A binder to this site on a bacterial addiction module toxin of the RelE/StbE family faces mixed chemistry. Nonpolar side chains on the target's strands lie among arginines, and an adjoining helical region carries both positive and negative charges.

Target sequence: MRIIARSTLREFWEVHTDVEQALRAWIDDVAQADWQSPADIKSVYANASFIANNRVVFNIKGNNYRLIVHVRYDISIIFIRFVGSHAEYDKINAETI

Starting nanobody (VHH) sequence: AVQLQASGGGFVQPGGSLRLSCAASGFTFRIIVMGWFRQAPGKEREFVSYIIWSDGSTYYEDSVKGRFTISRDNSKNTVYLQMNSLRAEDTATYYCAAIARRPGSTSPEGADYWGQGTQVTVSS

A model of the two together, with the target as the first chain:
Amino acid sequence: MRIIARSTLREFWEVHTDVEQALRAWIDDVAQADWQSPADIKSVYANASFIANNRVVFNIKGNNYRLIVHVRYDISIIFIRFVGSHAEYDKINAETI
Amino acid sequence: AVQLQASGGGFVQPGGSLRLSCAASGFTFRIIVMGWFRQAPGKEREFVSYIIWSDGSTYYEDSVKGRFTISRDNSKNTVYLQMNSLRAEDTATYYCAAIARRPGSTSPEGADYWGQGTQVTVSS
Repeated sequence: MRIIARSTLREFWEVHTDVEQALRAWIDDVAQADWQSPADIKSVYANASFIANNRVVFNIKGNNYRLIVHVRYDISIIFIRFVGSHAEYDKINAETI
Repeated sequence: AVQLQASGGGFVQPGGSLRLSCAASGFTFRIIVMGWFRQAPGKEREFVSYIIWSDGSTYYEDSVKGRFTISRDNSKNTVYLQMNSLRAEDTATYYCAAIARRPGSTSPEGADYWGQGTQVTVSS
């Protein structure tokens, strides 16, 4: 699947270097994936949260970081909406960011 | 040949407005997404906004939300970026970009096609 934008994740791990390997692994999984439904994602990321508007919340590096995406299955594109610490995640609305 | 022609850049004072246009031509396959990236001197190219061609859904970088509006004119294969409340940090070359129906991009920005760019300068 296509990720928009990978540079958002790179900019984040350049500041938070401890998350780099986990985010690179996530990018590789997505780049090789052909996810057609939430079930396909859950088969790889069992602890992902599925919220309204085809948004998915991933736990990155255990529970240290959260990654929110908007998935467009019809065009095979994932849009990055948010990446941050769990504390920053608690301050935002995952459904609207 | 596939072409993305960006225009509308210029000089503007802080708080001012500009409207960028990007016309697409030469595509033999369906455009899926069009949008804008920008690059300031000494910085990497960063995402600004995308619009999904099929349903008009829009996406914005956080720093431009509420100030910039992307729109389209399907009859002209043209996308627009209305930039309001411009700040000095918005100074950059603005690039129009497109995704067509092709699987898997290797580009870090995820776009397959790029325009020449148009300069936006916000100065006091």

All structures and outcomes are computed, and the rankings reflect predicted interface quality without experimental support. Residues are numbered sequentially along each chain, not by an antibody scheme, and belong to the nanobody unless marked as the target's.

In the starting design, I32, F47, Y50, I52 and Y59 together cover target I4, I75 and F79. E44, D55 and D112 form salt bridges with target R10, R72 and R2, respectively. Each variant is made from, and compared with, the baseline, meaning the best design so far.

## Variant 1: R101Y

R101Y in CDR3 is predicted to impair binding. R101 has no stable target contact, yet with tyrosine the model cannot place the nanobody reliably. The contacts do not explain this result.

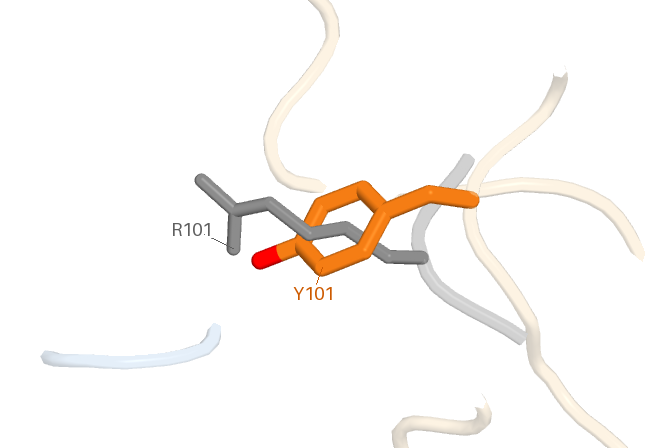
R101Y is shown with the old side chain in gray and the new in orange, with no target residue (blue in other close-ups) near enough to draw. Throughout, dashed lines are the polar contacts of just the one model drawn; the text goes by what most predictions agree on, which may be fewer bonds.

## Variant 2: S57T

S57T in CDR2 ranks level with the baseline. Serine and threonine both only graze target R72, so the added methyl group appears to contribute little. Elsewhere, E61 approaches the like-charged target E11, and P108 loses its backbone hydrogen bond to target R6.

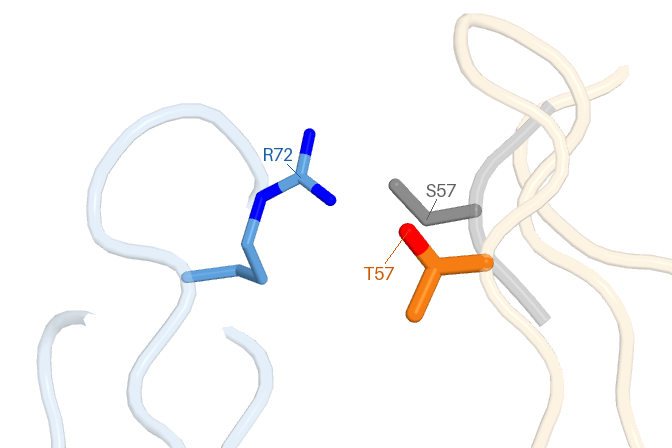
S57T is shown with target R72.

## Variant 3: S105A

S105A in CDR3 leaves predicted binding about the same. Serine rests against target R2, whereas alanine scarcely reaches it. The F47 backbone gains a hydrogen bond to target S7 and E109 a salt bridge to target R10, while the P108 bond to target R6 disappears. These changes may offset one another.

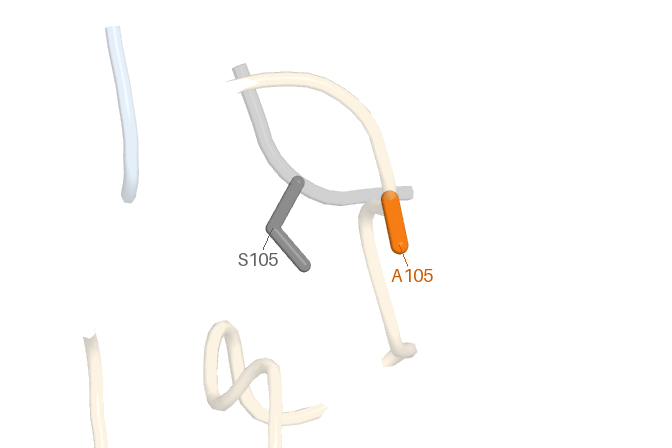
S105A is shown with the old binder laid onto the new pose and no target residue within drawing range.

## Variant 4: S105T

S105T also scores about the same as the baseline. Threonine gives up the packing against target R2 and finds no lasting partner. Both mutations at this position suggest that the serine contact is dispensable.

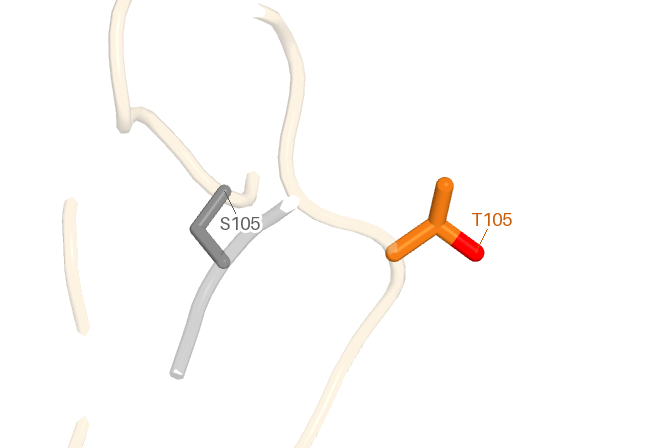
S105T is shown with the old binder superimposed on the new pose and no target residue near enough to draw.

## Variant 5: D112N

With D112N in CDR3, the ranking holds steady. The salt bridge to target R2 becomes a hydrogen bond, suggesting that a neutral polar partner suffices here. P108 loses its bond to target R6 and settles against target S76.

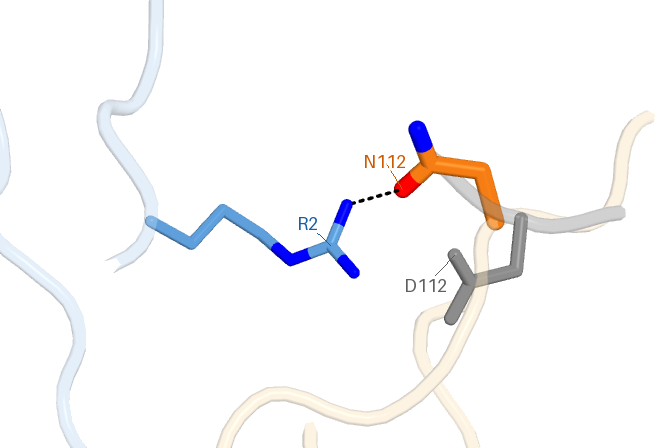
D112N is shown with target R2.

## Variant 6: Y59Q

The CDR2 variant Y59Q is about as likely to bind as the baseline, by the model. Tyrosine hydrogen-bonds to target H70 and lies against target H70 and F79. Glutamine instead hydrogen-bonds to the target I80 backbone and to target R81, against which it also packs. Elsewhere, I99 meets target I77 and the P108 bond to target R6 is lost. The new contacts plausibly compensate for the old.

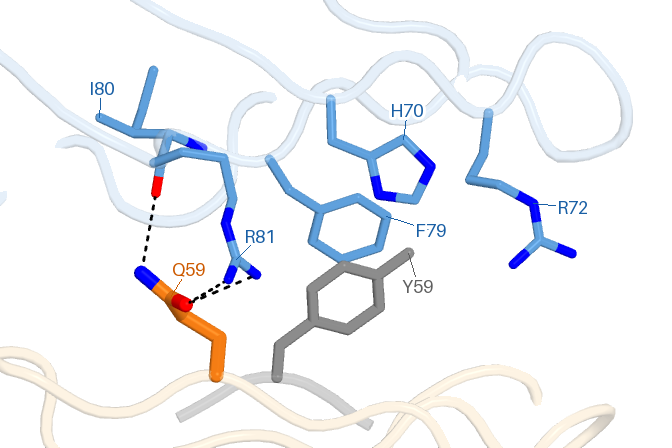
Y59Q is shown with target H70, R72, F79, I80 and R81.

## Variant 7: D55A

D55A in CDR2 ranks worse. Alanine removes the carboxylate that pairs with target R72, and the model no longer finds a dependable binding arrangement. This salt bridge probably helps hold CDR2 in position.

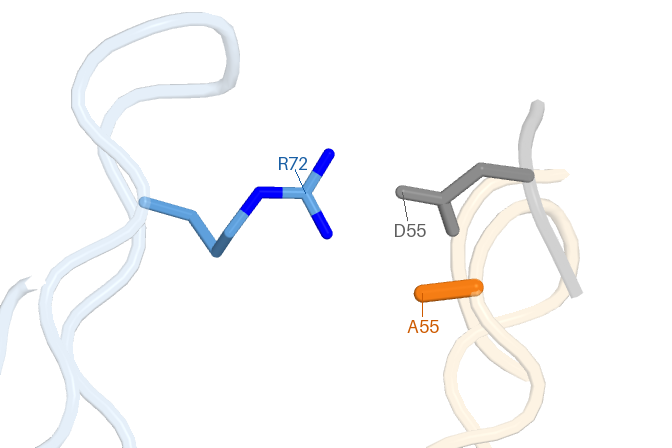
D55A is shown with target R72.

## Variant 8: A100Y

A100Y in CDR3 has no clear effect on predicted binding. Neither alanine nor tyrosine engages the target consistently, so the ring appears to add no useful surface. The P108 bond to target R6 again disappears without evident cost.

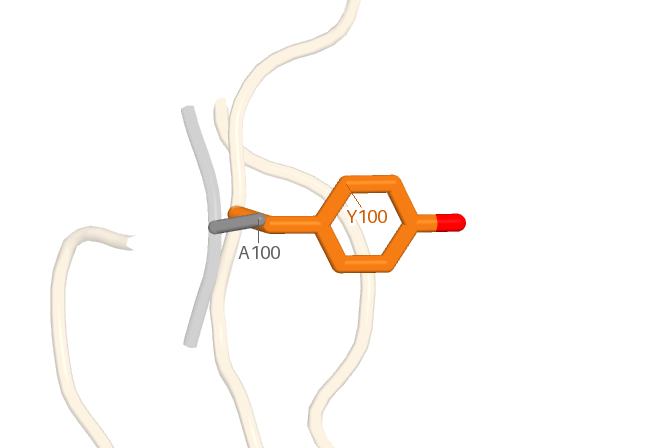
A100Y is shown with no target residue close enough to draw.

## Variant 9: E109L

E109L in CDR3 scores on a par with the baseline. Glutamate brushes target I4 and A5, and leucine extends this light contact to target I3 and S7. The nonpolar side chain seems too loosely placed to gain from burial.

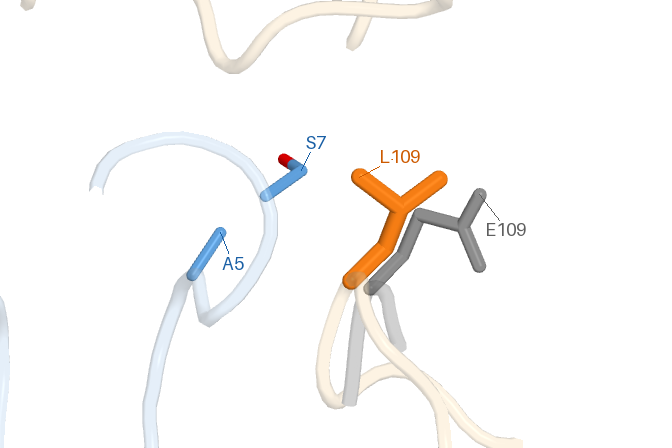
E109L is shown with target A5 and S7.

## Variant 10: R101A

R101A leaves the ranking essentially unchanged, so the starting design remains the baseline. Neither residue holds a target contact, and the P108 bond to target R6 is lost. Since alanine is tolerated, the R101Y penalty probably comes from adding the ring rather than removing the charge.

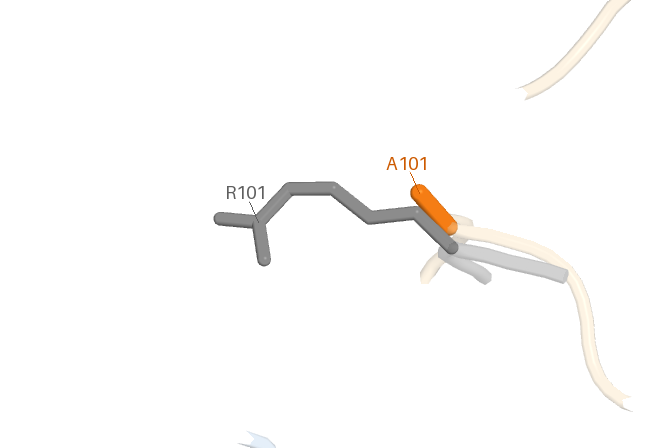
R101A is shown with no target residue within drawing range.

## Variant 11: I99Y

I99Y in CDR3 is predicted to improve binding and becomes the baseline. Isoleucine lies against target R2, whereas tyrosine packs against target I4, a suitably nonpolar partner for its ring. The nanobody also shifts: V33 meets target F79, and the R45 and F47 backbones hydrogen-bond to target R10 and S7, respectively. Y59 loses its packing with target H70 and F79, and P108 its bond to target R6. The gain may reflect both the ring contact and this repositioning.

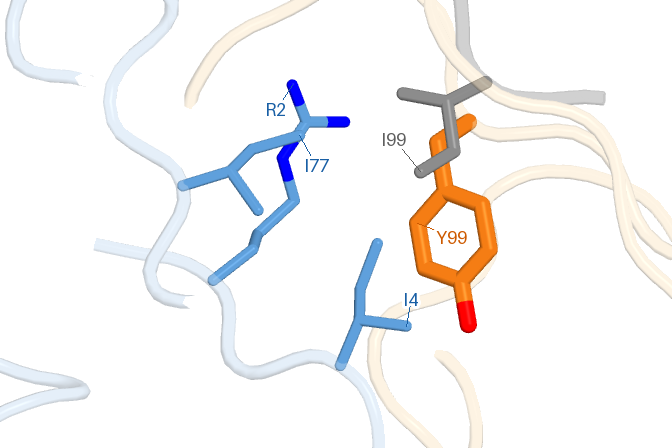
I99Y is shown with target R2, I4 and I77.

## Variant 12: Y50A

Y50A in CDR2 scores far above the baseline and is carried forward with I99Y. Tyrosine presses against target I4 and F79, while alanine only skims target I4. F47 now packs against target I4 and Y59 regains target F79, although V33 loses its packing there. A plausible reading is that the large ring crowds this nonpolar patch, and removing it lets neighboring aromatic side chains fit more closely.

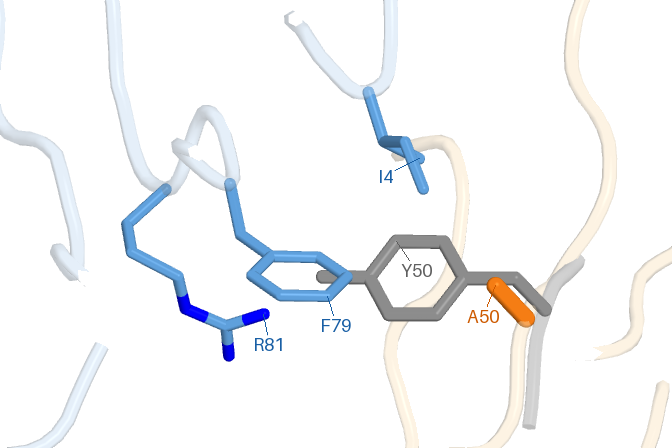
Y50A is shown with target I4, F79 and R81.

## Variant 13: A100E

A100E ranks about the same as the new baseline. Both alanine and glutamate hydrogen-bond to target R2 through the backbone, and the added charge forms no salt bridge. As with A100Y, the side chain seems to matter little.

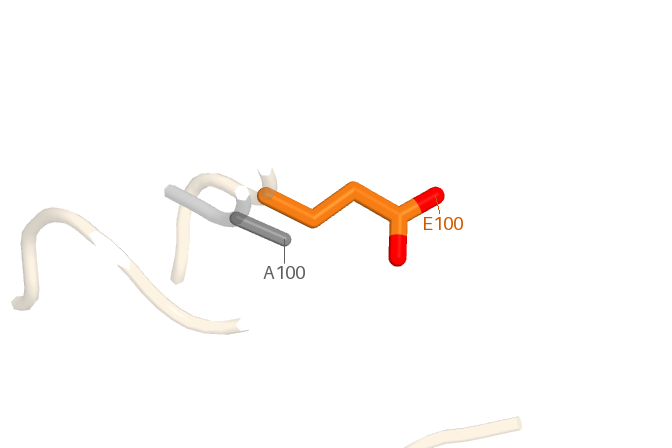
A100E is shown with no target residue near enough to draw.

## Variant 14: R102W

Predicted binding is largely unaffected by R102W in CDR3. Arginine makes only marginal contact with target R2 in this baseline, and tryptophan makes none that persists. There is apparently little to lose here.

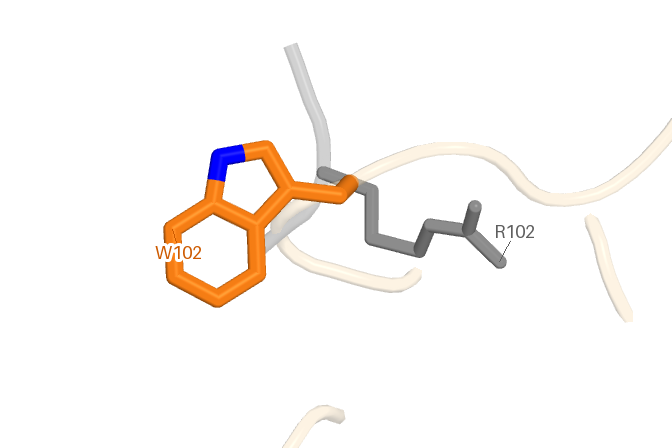
R102W is shown with no target residue close enough to draw.

## Variant 15: V33Q

V33Q in CDR1 makes the nanobody far less likely to bind, by the model. Valine lightly touches target I4, I75, I77 and F79, and glutamine yields no reliable complex. A longer, polar side chain probably fits poorly among these nonpolar groups, which offer its amide no hydrogen bonds. A lightly contacting position can thus still be restrictive.

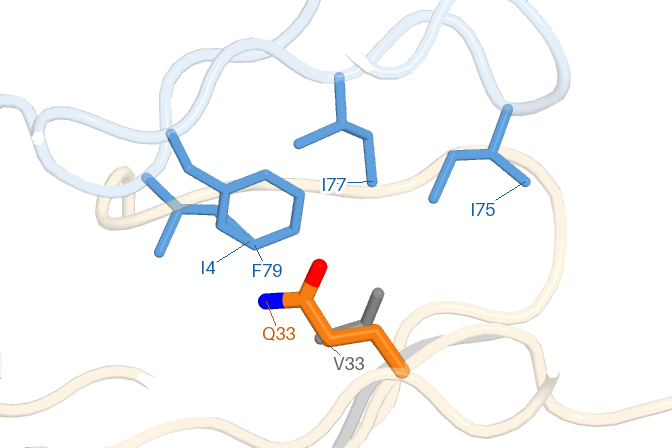
V33Q is shown with target I4, I75, I77 and F79, with the variant laid onto the earlier design's pose.

## Variant 16: I52D

I52D in CDR2 scores far below the baseline. Isoleucine packs against target R72 and F79, and aspartate trades that packing for a salt bridge to target R72. The ion pair apparently cannot repay the lost nonpolar contact, perhaps because D55 already supplies a countercharge and an acid is costly to bury beside an aromatic ring.

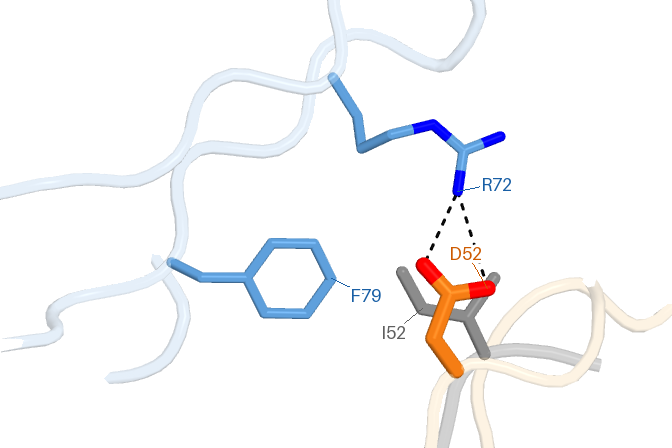
I52D is shown with target R72 and F79.

## Variant 17: Y99I

Y99I, which restores isoleucine while keeping A50, ranks worse. Tyrosine contacts both target R2 and I4 in the baseline, but isoleucine retains only target R2. The nanobody shifts, losing the R45 backbone bond to target R10 and the Y59 packing against target R81. A new Y60 backbone bond to target R81 and the separation of E61 from the like-charged target E11 evidently do not compensate. Tyrosine at position 99 is therefore favored with either residue tried at position 50.

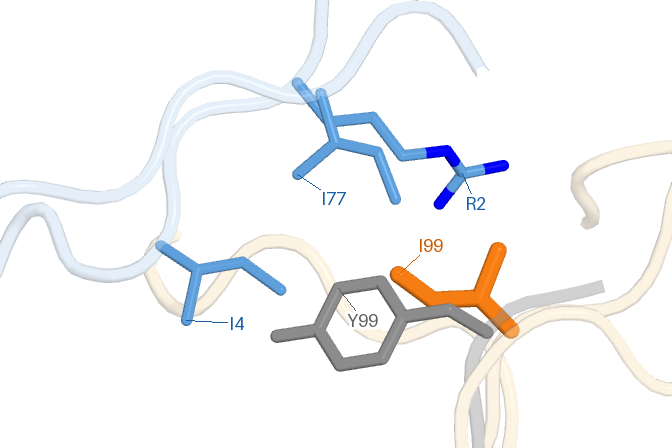
Y99I is shown with target R2, I4 and I77.

## Final design

The best design carries Y50A and I99Y. It ranks far better than the starting nanobody, and its interface is predicted with confidence.

Final sequence: AVQLQASGGGFVQPGGSLRLSCAASGFTFRIIVMGWFRQAPGKEREFVSAIIWSDGSTYYEDSVKGRFTISRDNSKNTVYLQMNSLRAEDTATYYCAAYARRPGSTSPEGADYWGQGTQVTVSS

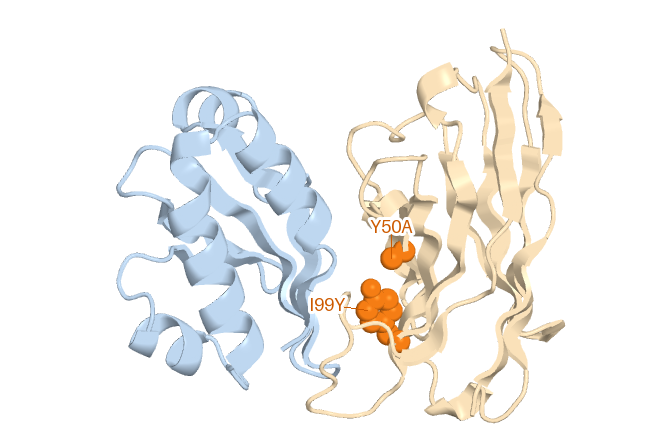
The final complex is shown with the target in pale blue, the binder in pale orange and the side chains changed by Y50A and I99Y as orange spheres.

## What the predictions favor

The predictions favor a closely fitted nonpolar center over the target's strands. F47 and Y99 cover target I4, I52 and Y59 cover target F79, and I32 meets target I75. Position 99 prefers tyrosine to isoleucine, and with Y99 present, position 50 strongly prefers a small alanine to tyrosine. Positions 33 and 52 favor their aliphatic side chains, while position 59 accepted glutamine in the starting background.

Around this center, the favored design pairs target arginines with acids: D55 with target R72, E44 with target R10 and D112 with target R2. In the starting background, D55 appears important and position 112 tolerates an amide. I32, E44 and F47 are untested, so their roles rest on modelled contacts alone.

The mutations tried at positions 57, 100, 102, 105 and 109 offer no predicted gain. The changes to avoid are a longer polar side chain at 33, a bulky ring at 50, an acid at 52, loss of the acid at 55 and tyrosine at 101.